# A nanobody against a Thiocapsa helix-turn-helix protein

A cysteine near the end of a helix is the landmark of this site, with a tryptophan to one side and exposed aspartates to the other. It belongs to a helix-turn-helix protein from Thiocapsa, and the sequence here may be just one domain of that protein. The binder is a nanobody (VHH). Every structure and outcome below comes from computation, and nothing is measured.

Target sequence: MEKTRSHEIGSRIREARTRHGWTLDELSLCTDRAITPSRLANYEHGIRRPGIEEAEALADAFGDVSAAWILTLDEERRSDAGSCLTSI

Starting nanobody: QVQLQESGGGLVQAGGSLRLSCTVSGRTRSGTIIGWFRQAAGKGREFVAAMRWRVGSTYHTDSVKGRFTISKDSAKNTMYLQMNSLKPEDTAVYYCAHGHGPSLRMGVGTVDNWGQGTQVTVSS

This is the structural model for those sequences.
Amino acid sequence: MEKTRSHEIGSRIREARTRHGWTLDELSLCTDRAITPSRLANYEHGIRRPGIEEAEALADAFGDVSAAWILTLDEERRSDAGSCLTSI
Amino acid sequence: QVQLQESGGGLVQAGGSLRLSCTVSGRTRSGTIIGWFRQAAGKGREFVAAMRWRVGSTYHTDSVKGRFTISKDSAKNTMYLQMNSLKPEDTAVYYCAHGHGPSLRMGVGTVDNWGQGTQVTVSS
């Protein structure tokens, strides 16, 4: 029905988190607690948008997506296809 | 591109103490975990202890709890493993390990890269 930019950003965060098999608390830990679990829940439900700094913290925590992808500014998860899929 | 350099290994008598160092260079990111594993001759690598690099929380496996203490000097980007009350069964090559994730109890398969190792030998 209605999909906002905030809901699309939230969907991407949830997609990345569930791909890693993490709970919201575990994702929060992976940001070194820079983002609380309740704020992550709000992002995932499209209630709030992460800012640039939060998107960078999330990208760092995930390791396989860029901040630009999280913010729906890029359709590809990473521009370097090899680096996203390589564990080393 | 995190790089790890261990030092401080050697020969020590049972009951003695030794401090290992791991210098961490390169750019770390949120959620970085730096830890210690050890490998006795003919065995696999065994988790010892780890630290959540930026916030400093730590975890020790049961077999070393109370005898080994992990700590960090942030100014030198160096993690330490203080080993007290050493036993012959602590003899191993000790490796510094770098990884990410929510659990401080690292598995070998979740380690992104290793140092070269430093030998600890505990004589009876």
């Amino acid at each position: 029905m209605e999909k906002t930019r905030s809901h699309e950003i939230g969907s991407r965060i949830r997609e990345a988190r569930t791909r890693h098999g993490w709970t919201l608390d575990e994702l929060s830990l992976c940001t070194d607690r820079a983002i609380t679990p309740s704020r992550l829940a709000n992002y995932e439900h499209g209630i709030r948008r992460p800012g640039i700094e939060e998107a960078e913290a999330l990208a760092d925590a995930f390791g396989d997506v860029s901040a630009a992808w999280i913010l729906t500014l890029d359709e590809e998860r990473r521009s370097d296809a090899g680096s996203c899929l390589t564990s080393i | 591109q995190v790089q790890l350099q261990e030092s401080g290994g050697g020969l020590v008598q049972a009951g003695g103490s030794l401090r290992l160092s791991c210098t961490v260079s390169g750019r770390t990111r949120s959620g970085t975990i730096i830890g210690w594993f050890r490998q006795a001759a003919g065995k696999g690598r065994e988790f010892v202890a780890a630290m959540r690099w930026r916030v400093g929380s730590t975890y020790h496996t049961d077999s070393v709890k109370g005898r080994f203490t992990i700590s960090k000097d942030s100014a030198k980007n160096t993690m330490y493993l203080q080993m007290n009350s050493l036993k012959p069964e602590d003899t191993a090559v000790y490796y510094c390990a770098h990884g990410h994730g929510p659990s401080l109890r690292m598995g070998v398969g979740t380690v992104d890269n290793w140092g070269q190792g430093t030998q600890v030998t505990v004589s009876s």

Numbering runs sequentially along each chain and follows no antibody scheme. In the starting model, the binder's CDR1 loop places Arg29, Ser30 and Gly31 along the target's Cys30, Thr31, Asp32 and Asp60. Val55 in CDR2 rests on the target's Asp32, while Pro102 in CDR3 lies against its Trp22, Glu26 and Cys30. Each trial is built on the baseline, the best design up to that point, and compared with it. All substitutions are in the binder.

## CDR3 and its neighbors around the target's cysteine

Trial 1 combines R29L in CDR1 with P102A in CDR3, and the predicted effect is strongly negative. In the baseline, Arg29 lies against the target's Asp60 and hydrogen-bonds to its backbone, while the Pro102 ring covers the Trp22 patch. Leucine has no side-chain donor, and alanine is smaller and less rigid than proline. The variant has no reliable placement on the target, and either loss could be responsible.

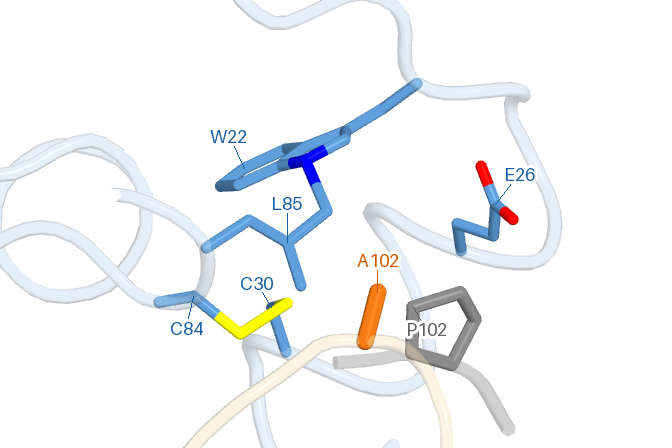
P102A near the target's Trp22, Glu26 and Cys30, with the old side chain gray, the new one orange and target residues blue. Dashes in these pictures mark polar contacts in a single prediction; only those that persist from model to model count as bonds in the text.

Trial 2, G101R in CDR3, ranks worse. Gly101 only grazes the target's Trp22 and Cys30, and arginine, for all its length, keeps just the faint contact with Cys30. The binder's Ser30 gains a hydrogen bond to the backbone of that cysteine, which does not compensate. The loop may need the small size or backbone freedom of glycine here.

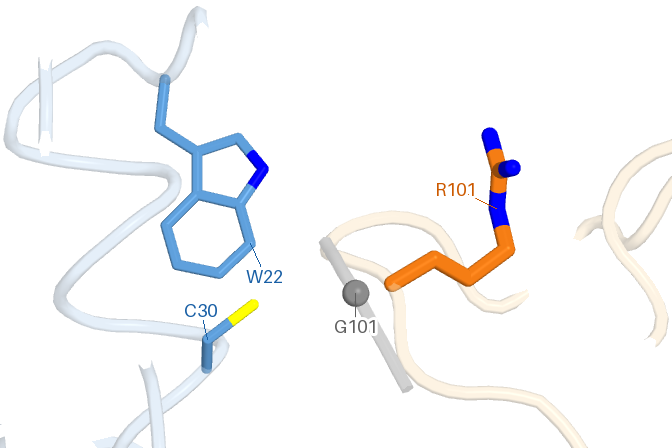
G101R beside the target's Trp22 and Cys30.

Trial 3 introduces S30Y in CDR1 and P102Y in CDR3, and the pair ranks about level with the baseline. Ser30 touches the target's Thr31 and Asp60. Tyrosine extends this to Asp32, Ala34 and Ala57, and its backbone hydrogen-bonds to Asp60. Tyr102 keeps the proline's partners and adds the target's Leu29. In CDR2, Arg52 forms a salt bridge with Asp32 as Val55 loses touch with it. The wider contact brings no net predicted gain, so neither tyrosine is kept.

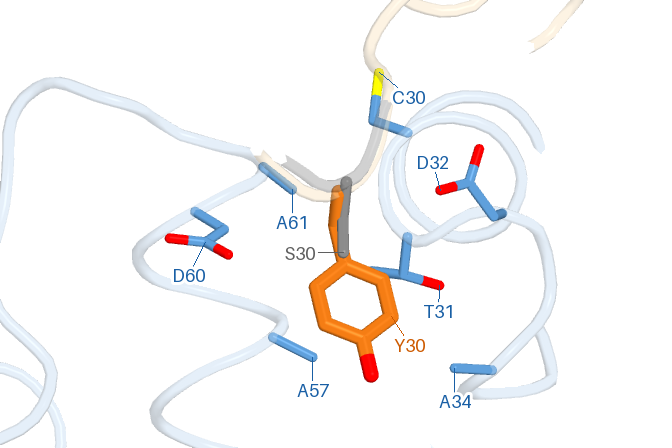
S30Y among the target's Thr31, Asp32, Ala34, Ala57 and Asp60.

In trial 4, D112P in CDR3 is computed to be neutral. Neither aspartate nor proline makes lasting contact with the target, which may explain why losing a charge and stiffening the backbone matter so little. The binder's Arg29 no longer rests against the target's Asp60, with no evident cost. Asp112 stays.

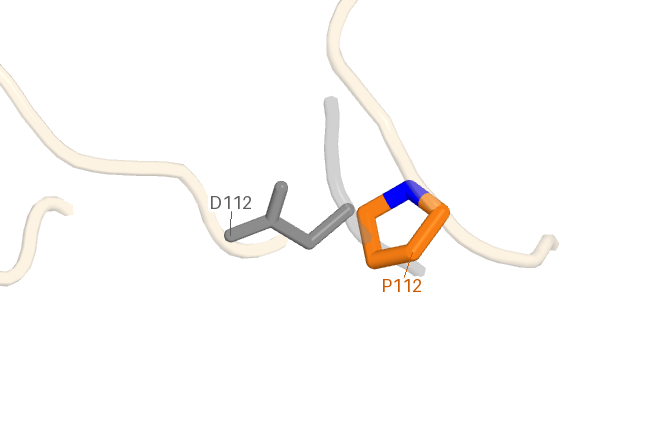
D112P, with the old binder laid onto the new pose and no target residue close enough to draw.

Trial 5 makes G101I, which ranks far worse. Where glycine brushes the target's Trp22 and Cys30, isoleucine leaves the complex without a dependable model. A nonpolar group might seem suited to those neighbors, but isoleucine branches right beside the backbone. As with arginine, the likely trouble is limited room or a loop shape that glycine adopts most easily.

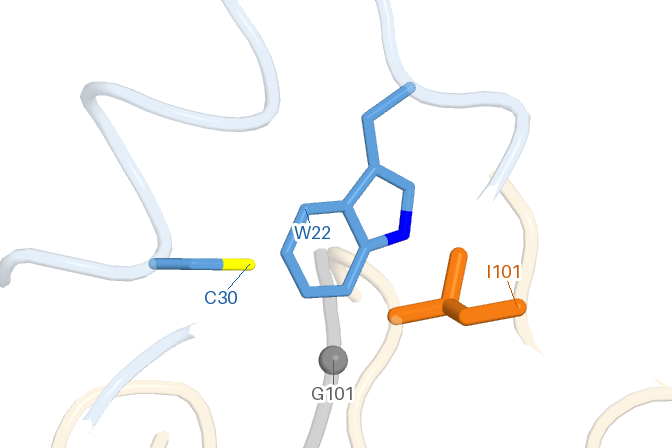
G101I next to the target's Trp22 and Cys30.

Trial 6 pairs G31T in CDR1 with G101P and is computed to be highly unfavorable. The backbone of the binder's Gly31 normally hydrogen-bonds to the backbone of the target's Cys30 and also to Asp32. Threonine could crowd that close approach, while proline restricts the loop at 101. No convincing binding mode emerges, and since position 101 is already sensitive, the cost of Thr31 alone is unknown.

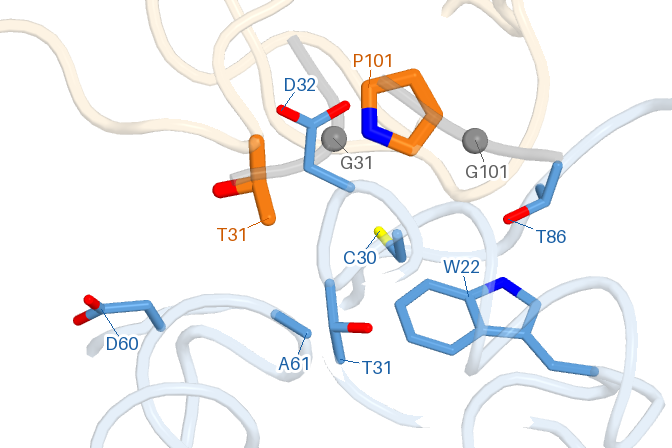
G31T and G101P with the target's Trp22, Cys30, Thr31 and Asp32.

For trial 7, R52T in CDR2 with G101T, the predicted effect is large and negative. Arg52 sits at the fringe of the target's Leu29 and Asp32, and threonine removes both its reach and its positive charge. At 101, threonine is branched much like isoleucine. The variant cannot be placed with confidence, and the two effects cannot be separated. The starting design remains the baseline.

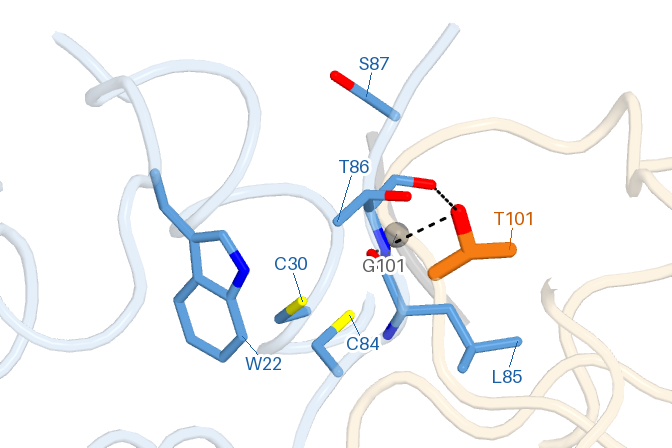
G101T near the target's Trp22 and Cys30.

## CDR1 and the surface between Thr31 and Asp60

Trial 8, S30L in CDR1, is computed to be favorable. Leucine keeps the serine's contacts with the target's Thr31 and Asp60 and adds Asp32 and Ala57. Although flanked by acids, this surface offers nonpolar carbon, including the methyl groups of threonine and alanine. Leucine plausibly covers it more fully than serine can. Leu30 is carried into the new baseline.

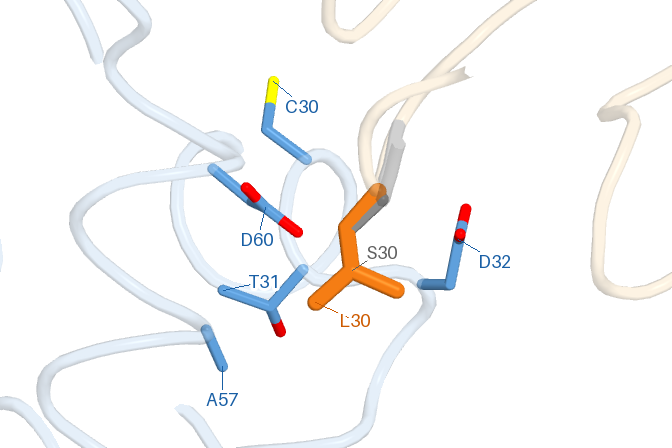
S30L among the target's Thr31, Asp32, Ala57 and Asp60.

Trial 9 applies L30Y and R52V, and the result ranks far below the baseline. It gives up the leucine's fit between the target's Thr31 and Ala57 along with the arginine near Asp32, and no trustworthy pose results. Tyr30 was accommodated in trial 3, where Arg52 formed a salt bridge. That casts some suspicion on R52V, but position 102 also differs between those variants.

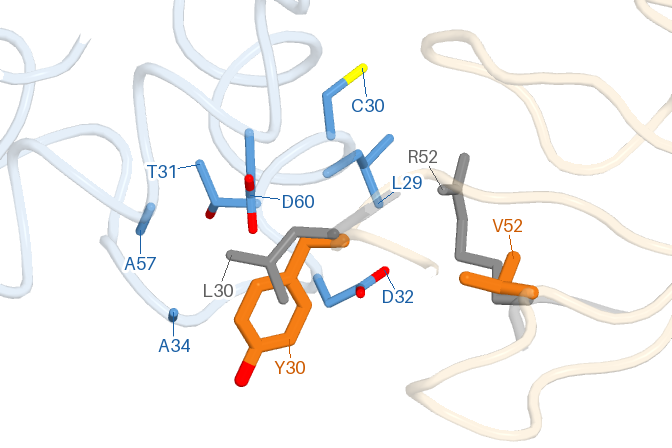
L30Y and R52V, laid onto the earlier design's pose, near the target's Leu29, Thr31, Asp32 and Asp60.

The substitutions in trial 10 are L30V and P102Y, and their predicted effect is sharply negative. Valine is shorter than leucine and may not span the surface from the target's Thr31 to Ala57, while tyrosine replaces the compact ring against Trp22. The placement becomes uncertain. Tyr102 gave a defined interface when paired with Tyr30, so valine, or this particular combination, is the more likely problem.

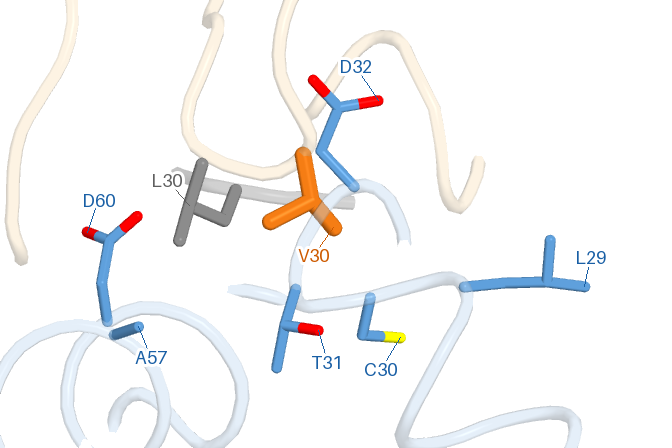
L30V with the target's Thr31, Asp32, Ala57 and Asp60.

Trial 11, R29L with G31K, ranks much worse. In this baseline, Arg29 hydrogen-bonds to the backbone of both Asp60 and Ala61 on the target, which a leucine side chain cannot do. Lysine might complement the target's Asp32 in charge, but it adds bulk where Gly31 brings the two backbones together. No credible complex is predicted, and either change could account for that.

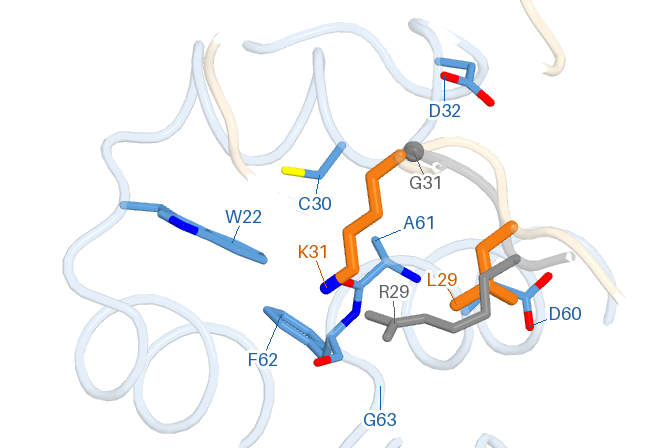
G31K and R29L, laid onto the earlier design's pose, near the target's Cys30, Asp32, Asp60 and Ala61.

## The acidic rim and the loops that face it

Trial 12 makes S103E in CDR3 and is computed to be very unfavorable. Ser103 has no persistent contact with the target, yet glutamate here leaves the binding mode unresolved. The contacts do not explain this. Repulsion from the acidic site and a change in the loop next to Pro102 are both possibilities.

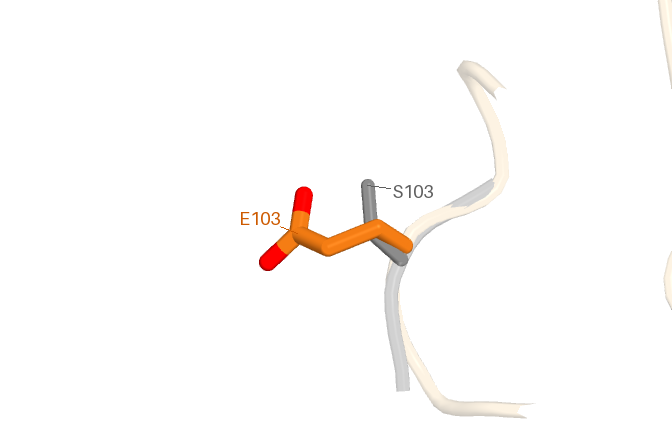
S103E, laid onto the earlier design's pose, with no target residue near enough to draw.

With L30H in trial 13, the predicted effect is negative. Histidine still lies against the target's Thr31 and Ala57, and it hydrogen-bonds to Asp60 through both side chain and backbone. However, the leucine's packing against Asp32 and Asp60 is gone, as is the bond from the binder's Arg29 to the Ala61 backbone. New hydrogen bonds appear not to repay those losses, perhaps because water already satisfies an exposed aspartate.

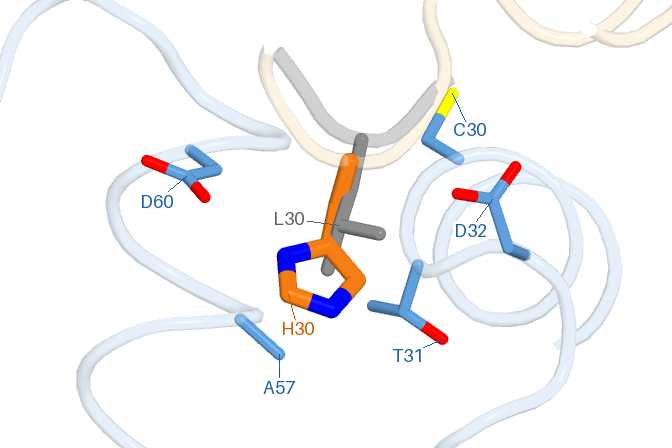
L30H among the target's Thr31, Asp32, Ala57 and Asp60.

Trial 14, L30P, ranks far worse. The leucine's contacts with the target's Thr31, Asp32, Ala57 and Asp60 give way to an ill-defined pose. Proline is nonpolar, but it has little reach, lacks a backbone NH and constrains the chain. It probably distorts CDR1 right between the hydrogen-bonding Arg29 and Gly31.

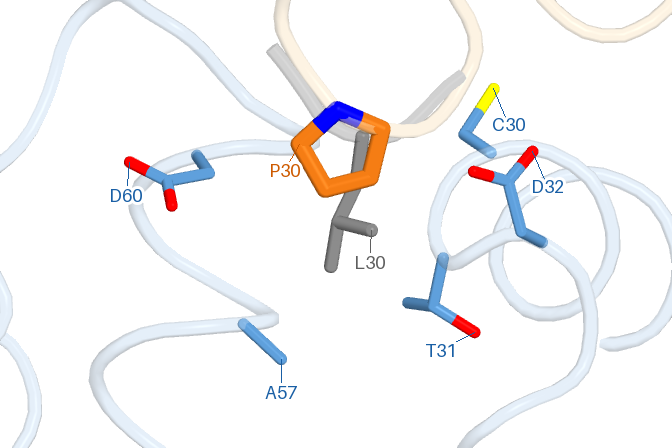
L30P beside the target's Cys30, Thr31, Ala57 and Asp60.

V55K in CDR2, trial 15, is computed to be strongly unfavorable. Lysine rests on the target's Asp32 as valine does, but forms no salt bridge, and the binder's Arg29 loses its bond to the Ala61 backbone. These changes hardly explain so large a drop. The target's neighboring Arg33 may make the spot less welcoming to a positive charge than Asp32 alone suggests.

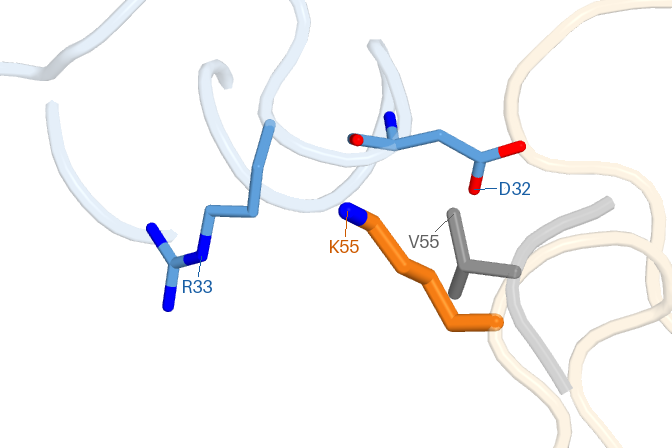
V55K near the target's Asp32 and Arg33.

Trial 16 makes P102I, and the predicted effect is heavily negative. Proline fits against the target's Trp22, Glu26 and Cys30, whereas the isoleucine variant finds no reliable position. Nonpolar character alone is evidently insufficient. A ring may suit this patch better than a branched chain, which would also fit the tyrosine tolerated in trial 3, and proline may help shape the loop.

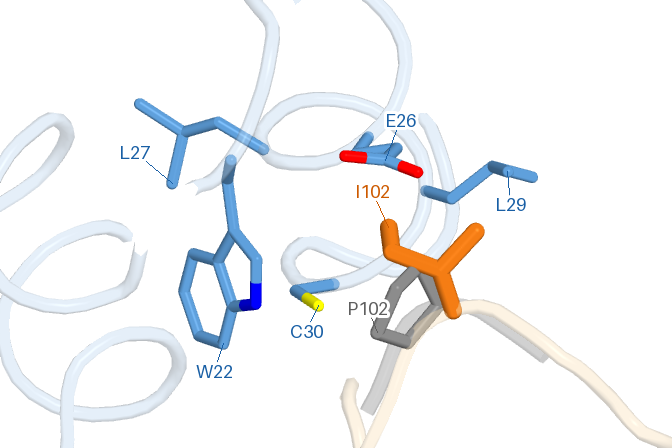
P102I, laid onto the earlier design's pose, near the target's Trp22, Glu26, Leu29 and Cys30.

Trial 17 combines R29W and L30K and ranks worse. Tryptophan stays against the target's Asp60 but lacks the arginine's hydrogen bonds to the Asp60 and Ala61 backbone. Lysine keeps Thr31 and Asp32 and reaches Ala34, while leaving Ala57 and Asp60. The binder's Gly31 also loses its backbone bond to the target's Cys30. CDR1 seems less well anchored, though the cost cannot be assigned to one substitution.

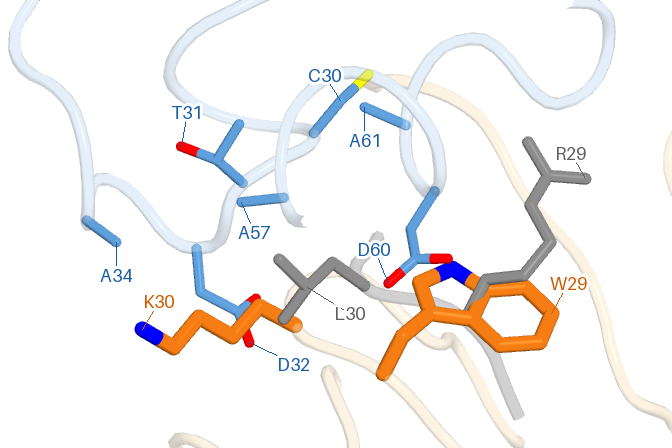
L30K and R29W with the target's Cys30, Thr31, Asp32, Ala34, Asp60 and Ala61.

In trial 18, I34V in CDR1 together with V55L in CDR2 is computed to be favorable. Position 34 has no sustained target contact with either side chain, so any effect there is presumably internal to the nanobody. Leu55 rests on the target's Asp32 as valine did, adding reach without charge, and the binder's Arg52 now settles against the target's Leu29. CDR2 may be seated more snugly, but neither substitution can take the credit alone. Both are kept.

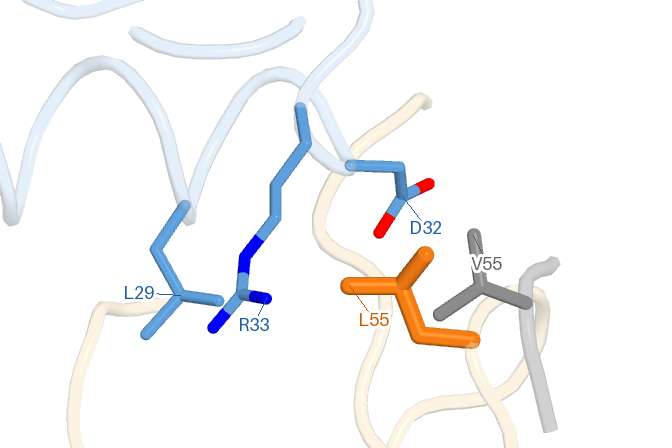
V55L with the target's Leu29, Asp32 and Arg33.

## The assembled interface

The best design is the one from trial 18, carrying S30L, I34V and V55L. It ranks far better than the starting nanobody, and its interface is predicted with moderate confidence.

Final nanobody: QVQLQESGGGLVQAGGSLRLSCTVSGRTRLGTIVGWFRQAAGKGREFVAAMRWRLGSTYHTDSVKGRFTISKDSAKNTMYLQMNSLKPEDTAVYYCAHGHGPSLRMGVGTVDNWGQGTQVTVSS

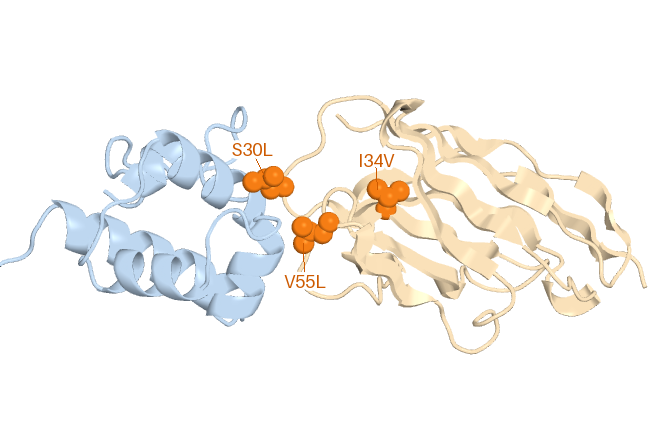
The whole final complex, with the target pale blue, the binder pale orange and side chains that differ from the start as orange spheres.

Several untested binder positions also take part in this model. Arg27 forms a salt bridge with the target's Asp60, and Arg54 lies against its Asp32. His100 touches the target's Cys30 and Ala61 and hydrogen-bonds to the Ala61 backbone.

## What this target wants from a binder

The predictions favor a CDR1 that combines backbone hydrogen bonds with nonpolar cover. Leucine at binder position 30, spanning the target's Thr31, Asp32, Ala57 and Asp60, is the best-supported gain, and it outranks serine, histidine and proline in direct comparisons. Beside it, Arg29 bonds to the target's backbone at Asp60 and Ala61, and Gly31 allows a close approach to Cys30. Both look worth keeping, although they were changed only in pairs.

At the target's Trp22 and Cys30, the predictions favor glycine at binder position 101 and the proline ring at 102. Near its Leu29 and Asp32, they favor an uncharged aliphatic residue at 55, with Leu55 and Val34 the best combination tried, and more tentatively the retention of Arg52.

The changes to avoid, by these predictions, are added bulk at 101, proline at 30, isoleucine at 102, glutamate at 103 and lysine at 55. Acidic as the site is, no variant that adds a positive residue improves on its baseline. The modelled interface responds better to modest nonpolar changes that leave its backbone hydrogen bonds intact.